Interviewer: The target is endoribonuclease YbeY from Pediococcus pentosaceus: MDIQTFDHTKEENPKNLELITDILEFAGNYLHLDEETEISVTLMHNDEIHQINKEYRNVDRPTDVISFAINDADEDIIMDPEMAEEIPANIGDLMISVDKVAEQAEFLGHSYERELGFLCVHGFLHLNGYDHMEKEDQEKMFPLQKEIMNAYGLKR

The starting minibinder is: RRRHVDEPPLGGLTVLELLVRRRLRRRGTSSPRLARAIARRLRRMKVYVYNFEEAVGEVGPPQAAGWD

A model of the two together, with the target as the first chain:
Amino acid sequence: MDIQTFDHTKEENPKNLELITDILEFAGNYLHLDEETEISVTLMHNDEIHQINKEYRNVDRPTDVISFAINDADEDIIMDPEMAEEIPANIGDLMISVDKVAEQAEFLGHSYERELGFLCVHGFLHLNGYDHMEKEDQEKMFPLQKEIMNAYGLKR
Amino acid sequence: RRRHVDEPPLGGLTVLELLVRRRLRRRGTSSPRLARAIARRLRRMKVYVYNFEEAVGEVGPPQAAGWD
């Protein structure tokens, strides 16, 4: 995969930026995605993700991860001849609150790294068309998410 | 391939504007025609929000209990 990370907090440990890249590359290989498949992850504080959640959901509070999925975007782009040669597949973008990662890791009793990895994989599966609104969807998505997390091997 | 990219916080930009800029920067171009095509496609994106505090029930990991 071609993975970009952005740290709007300017405070995230470089080791954790590499973790994001490593786990998403692993997850992409696990699903046999094209090597040139594009994705981005943006780290931000609660105030920034709050603004985004209000803009897109009209919900006046922060959240932990927002996924912007472009499931069919590549087909439209490929149909434009000028763009078809220069634009690889892009599955979308993840926005993650580092404040929520820290809070949830503490509440659950795992490492910050484990919680960060979890939110990355969760958002990644949404970008690949998995959902959990229905029980039937949950029965596909959640076991796969657990399988990927266990196979990658993040410790508490 | 580029892994980490410096970028300021969103500020006054919408998410759509940010994502269009990112796509153009990634391709090394400022084409207005390409920007409009990217924007048209991005307006159709699906938005998923996960909220740990709202995820309650017998569903696995998002329900706070299921990482181990």

Designer: All structures and binding effects here are computed estimates that only experiments could confirm.

Interviewer: The first step is R41K with F52Y. Binder R41 grazes target I70 and D72, while binder F52 rests against target Q104, F107 and L108. What's the effect on binding?

Designer: Neutral, by prediction, so the start remains the parent, the design we build on. K41 forms a salt bridge with target D72, and Y52 keeps the phenylalanine's contacts, suggesting room for a hydroxyl. Binder W67, however, loses target L108.

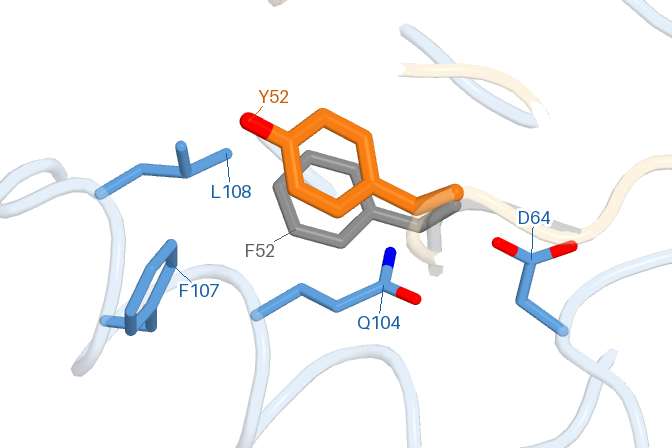
F52Y, with the old side chain gray, the new one orange, and target D64, Q104, F107 and L108 blue. The close-ups each come from a single predicted structure, whose polar contacts are dashed; the description keeps to bonds found in a majority of the models.

Interviewer: Next, R22I and A64W. Binder R22 touches target F6 and hydrogen-bonds to target S40 and T42; binder A64 has no steady partner. Tell me if these compromise binding.

Designer: Yes, predicted binding is compromised, and the parent stays. W64 reaches target F118 and I22 retains F6, but isoleucine's side chain cannot hydrogen-bond. Leaving those target hydroxyls without their partner may outweigh the added packing.

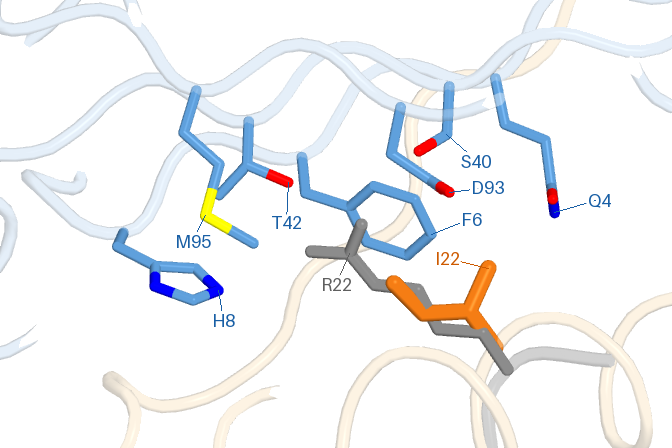
R22I beside target F6, S40 and T42.

Interviewer: Now E58R and D68H. Binder E58 makes no lasting contact, and binder D68 forms a salt bridge with target R156. Say whether the pair hurts or helps.

Designer: It helps in the prediction, and both edits enter the parent. H68 lies against target L108, E115 and F118, hydrogen-bonding to E115 and, through backbone, to target R114. R58 only brushes target F107. A ring that both packs and hydrogen-bonds plausibly suits this mixed patch, though neither edit is tested alone.

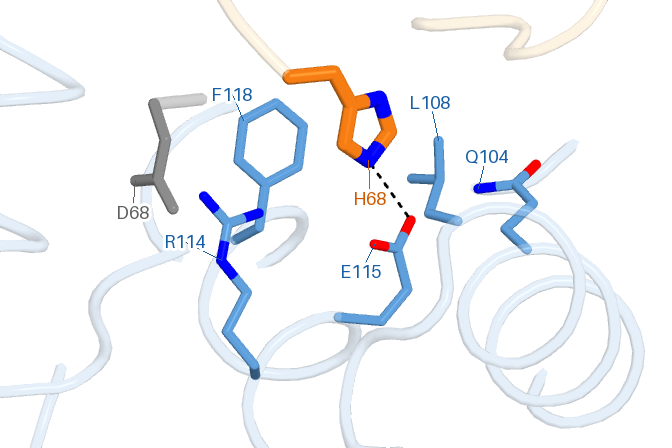
D68H near target L108, R114, E115 and F118, with the old binder overlaid on the new pose.

Interviewer: Take E7F and L19K. Binder E7 touches target F6 and hydrogen-bonds to target H8 and, through backbone, K10. Binder L19 leans on target D93. Would this variant be preferred over the parent?

Designer: No, the parent is predicted to bind far better. F7 still touches F6 and H8 but loses the hydrogen bonds. K19 pairs with target D2 and E38, and binder R1 loses its backbone pairing. Either edit might disturb the binder's first strand.

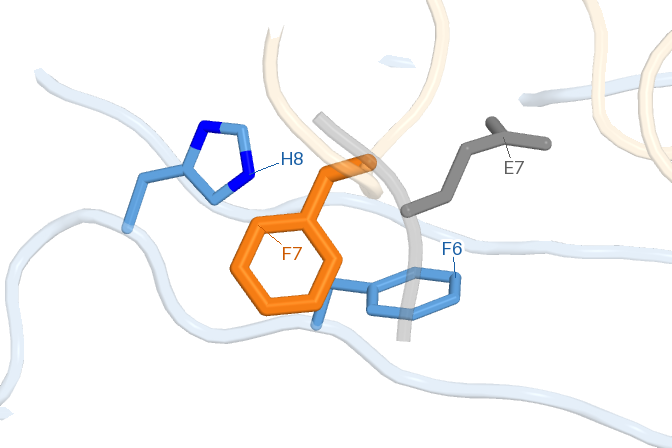
E7F beside target F6 and H8, with the old binder overlaid on the new pose.

Interviewer: Then L10Y and F52D. Binder L10 contacts target E48 and I52; binder F52 sits against target Q104, F107 and L108. Do these hurt binding?

Designer: Yes, they hurt modelled binding, so both are dropped. Y10 touches target H8 and I52 but loses the backbone bond to E48. D52 forms salt bridges with target R57 and R61. These may be poor compensation for the ring's packing, although the loop around binder position 10 also loses hydrogen bonds.

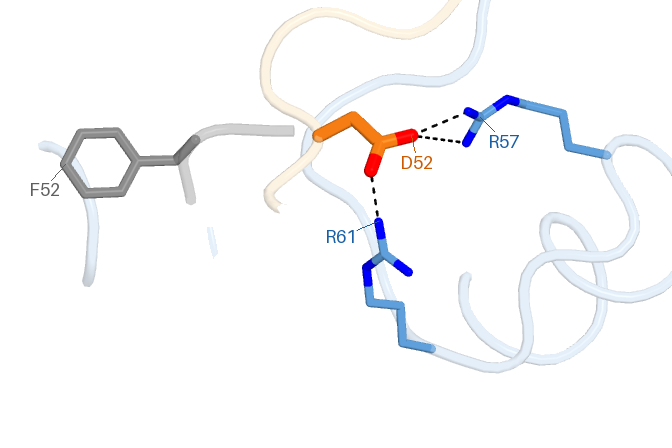
F52D with target R57 and R61, the old binder superimposed on the new pose.

Interviewer: Consider R2L and R44L. Binder R2 lies along target T21, D22 and E25, forming a salt bridge with D22; binder R44 pairs with target D76. What's the effect?

Designer: Strongly negative, as computed, so the parent stands. Neither leucine finds a steady contact, the pose shifts, and binder R1 loses its backbone bond to target M1. Swapping both charges for greasy side chains may unsettle docking against these acidic surfaces.

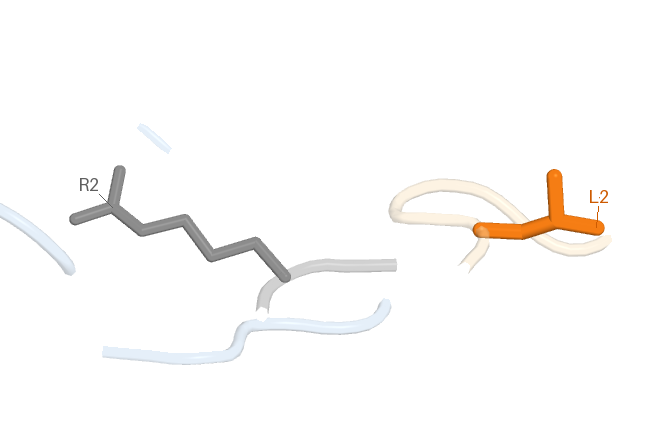
R2L, with the old binder overlaid on the new pose and no target residue near enough to draw.

Interviewer: Next come R3P and Y50F. Binder R3 pairs backbones with target I3 and T5. Binder Y50 makes backbone bonds with target T63 and V65 and touches target D64, F118 and H122. Tell me if binding is compromised.

Designer: Yes, it is predicted to weaken, and neither edit is kept. F50 preserves the tyrosine's contacts and adds target L119, whereas P3 loses the strand pairing. Proline lacks the amide hydrogen that such pairing uses, making it the likelier cause.

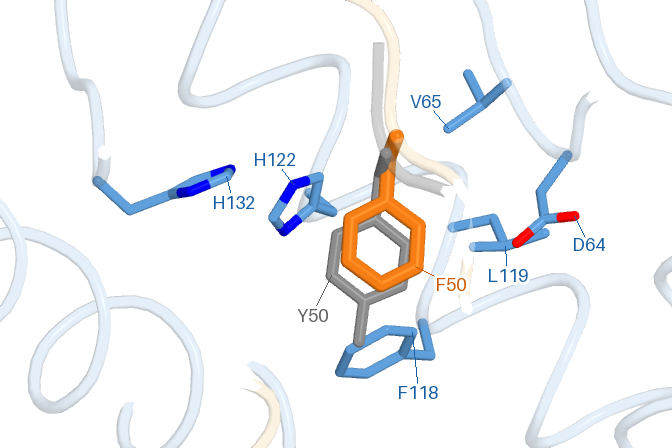
Y50F among target D64, V65, F118, L119 and H122.

Interviewer: Now E7L and W67Y. Binder E7 engages target F6, H8 and K10, while binder W67 rests on target F142, P143 and K146. Does this step hurt or help?

Designer: It hurts predicted binding greatly, so the parent is unchanged. L7 has no stable contact, and Y67 settles against target L108, E115 and F118 instead. Losing the polar link to H8 again is a plausible cost, though the smaller, relocated ring could contribute.

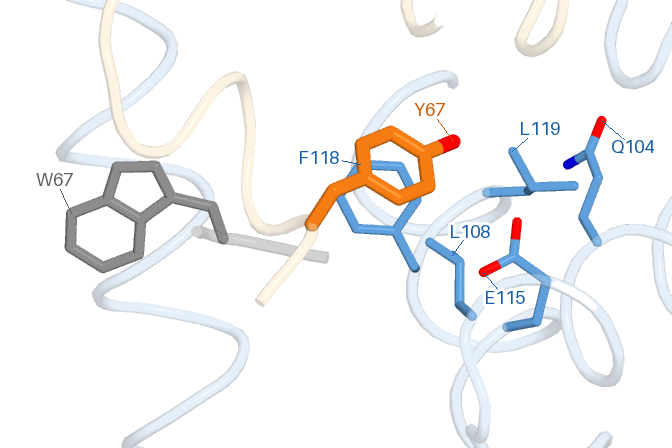
W67Y near target L108, E115 and F118, with the old binder superimposed on the new pose.

Interviewer: Take R2E and R41Q. Binder R2 has its salt bridge with target D22; binder R41 touches target I70 and I87, bonding to the latter's backbone. Would this variant be preferred?

Designer: No, neither it nor the parent is expected to bind better, so the parent stays. E2 only skims target Q4, and Q41 touches target I70 and I77. The D22 bridge appears dispensable, which casts suspicion on R44L, or on leucine itself at position 2, in the earlier step.

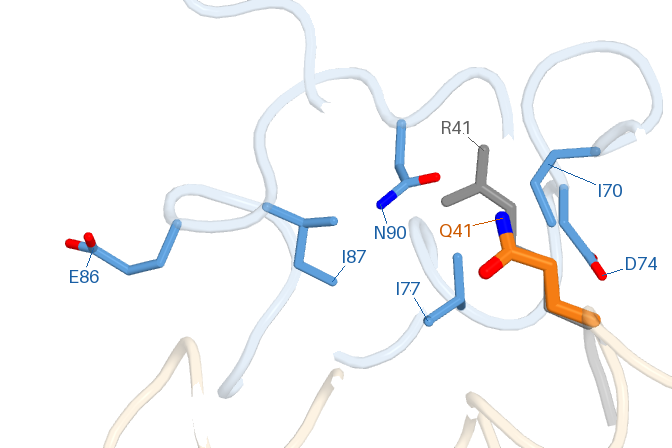
R41Q beside target I70, I77 and I87.

Interviewer: Then V15T and N51S. Binder V15 nestles among target I52, Y56 and F68, and binder N51 grazes target R61. Do these hurt binding?

Designer: No, computed binding is essentially unchanged, and the pair is not adopted. T15 keeps Y56 and F68 and hydrogen-bonds to target E55, perhaps offsetting its lost packing with I52. S51 lightly contacts target T63 and D64.

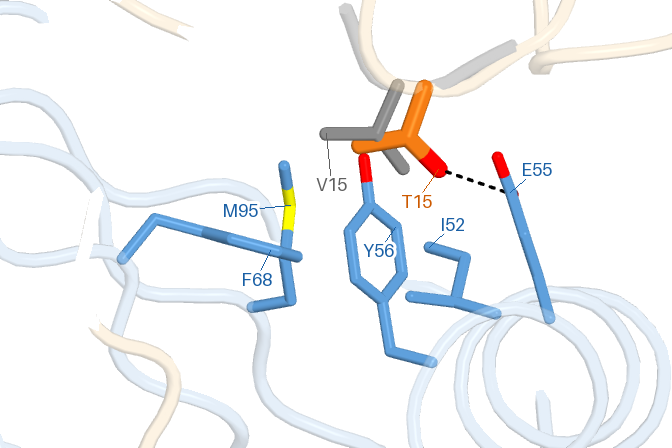
V15T among target I52, E55, Y56 and F68.

Interviewer: Consider R1F and L10K. Binder R1 pairs backbones with target M1 and I3 and touches target D2; binder L10 sits against target E48 and I52. The effect?

Designer: Neutral, in the model, so we keep the parent. F1 has no steady partner and K10 hardly reaches E48. Binder Y50 gains contacts with target D64 and H132, but the contacts don't clearly explain why the losses cost so little.

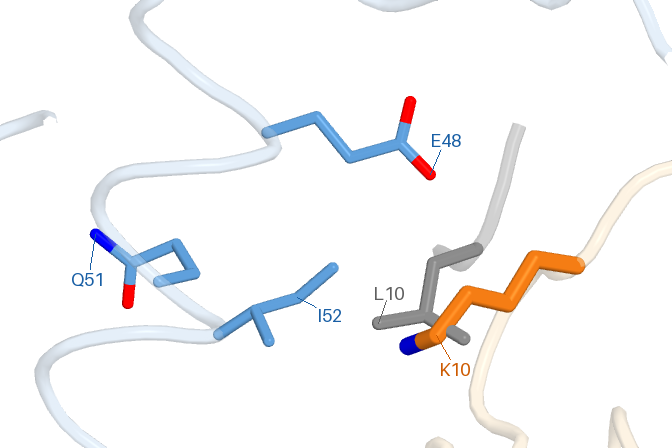
L10K near target E48, Q51 and I52.

Interviewer: Next, N51S with G66A. Binder N51 just brushes target R61, and binder G66 has no consistent contact. Tell me if these compromise binding.

Designer: They don't; they strengthen predicted binding, and both join the parent. A66 makes a backbone hydrogen bond to target K146, perhaps because alanine steadies its helix better than glycine. S51 skims target T63 and D64, while binder Y50 gains a backbone bond to D64 and binder E54 a salt bridge with target R57. N51S brings no gain alongside V15T, which hints at G66A without isolating it.

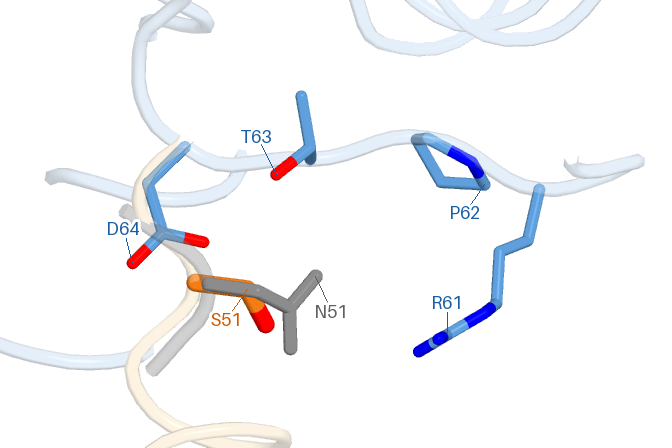
N51S beside target R61, T63 and D64.

Interviewer: Now V47Y and E54Y. Binder V47 lies against target Y56 and F68; binder E54 pairs with target R57 and R61. Say whether these hurt or help.

Designer: They hurt badly in the prediction and are discarded. Y47 keeps the valine's partners and adds R57, while Y54 trades its salt bridges for contact with target H132. Lost charge pairing, crowding at position 47, or both could be responsible.

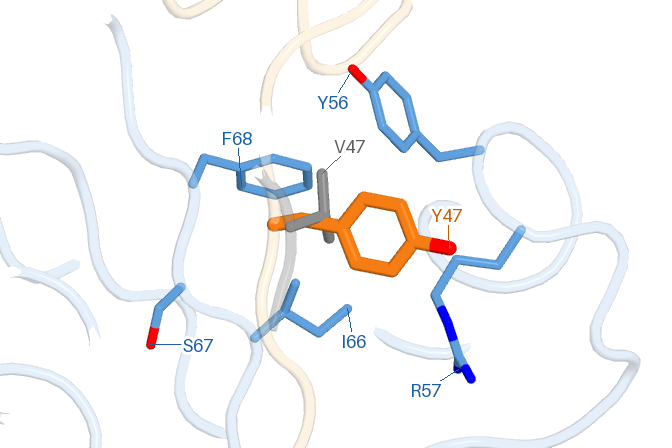
V47Y among target Y56, R57 and F68.

Interviewer: Take R22F and K46M. Binder R22 contacts target F6, S40 and T42, and binder K46 pairs backbones with target A69. Would this variant be preferred over the parent?

Designer: No, the parent's computed binding is far better. The variant cannot be placed reliably, so there are no contacts to interpret. Phenylalanine, like isoleucine, cannot supply arginine's hydrogen bonds, but K46M may matter too.

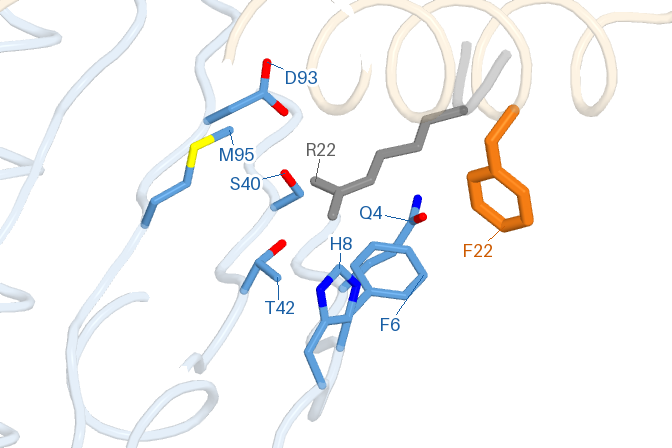
R22F with target F6, S40 and T42.

Interviewer: Then L42E and M45Y. Binder L42 lightly touches target I70, and binder M45 rests on target Y56 and F68. Do these hurt binding?

Designer: Yes, predicted binding falls sharply, so the parent stays. E42 brings a negative charge near target D93, probably causing repulsion. Y45 contacts target F68, A69 and I70 but leaves Y56, which flexible methionine may reach more easily.

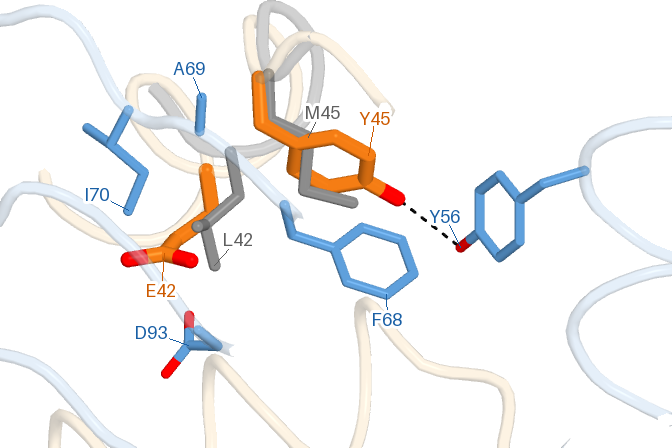
M45Y and L42E near target Y56, F68, A69, I70 and D93.

Interviewer: Consider H4R and E7D. Binder H4 hydrogen-bonds to target T5 and touches target L17; binder E7 touches target F6 and hydrogen-bonds to target H8. What's the effect?

Designer: Neutral, as modelled, and the parent is retained. R4 keeps L17 and exchanges the T5 bond for a salt bridge with target D7. The binder's new aspartate still bonds to H8, consistent with that site favoring a carboxylate.

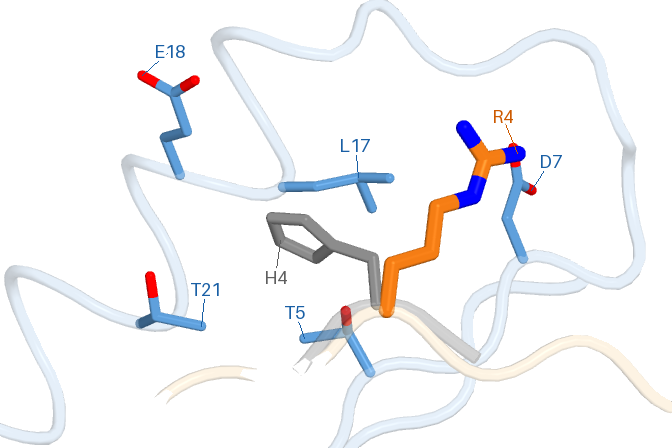
H4R beside target T5, D7 and L17.

Interviewer: Which design comes out best overall?

Designer: The one carrying N51S, E58R, G66A and D68H, predicted to bind far better than the start: RRRHVDEPPLGGLTVLELLVRRRLRRRGTSSPRLARAIARRLRRMKVYVYSFEEAVGRVGPPQAAAWH

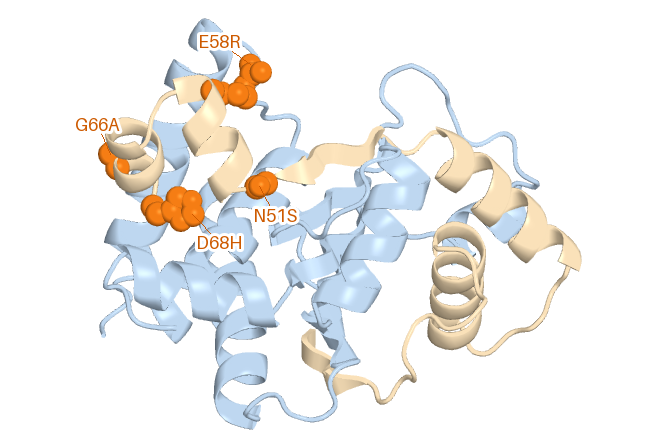
The final complex, with the target pale blue, the binder pale orange, and side chains that differ from the start as orange spheres.

Interviewer: So what does this target want from a binder?

Designer: The predictions favor backbone pairing along its exposed strands: binder positions 1, 3 and 5 with target M1, I3 and T5, and binder positions 46, 48 and 50 with the target stretch from D64 to A69. Around that, they favor modest nonpolar side chains at binder 15, 45 and 47 against target Y56 and F68, though threonine seems tolerated at 15. Aromatic rings suit binder 50, near target F118 and H122, and binder 52, against target F107 and L108.

The favored polar partners are binder R22 for target S40 and T42, an acid at binder 7 for target H8, and binder E54 for target R57 and R61. At the binder's tail, the preferred combination has A66 by target K146, W67 on target F142, and H68 bonding to target E115.

The predictions argue against proline in the binder's first strand, hydrophobic replacements at binder 7 or 22, and an acid near target D93. Because the edits come in pairs, each of these preferences remains an inference.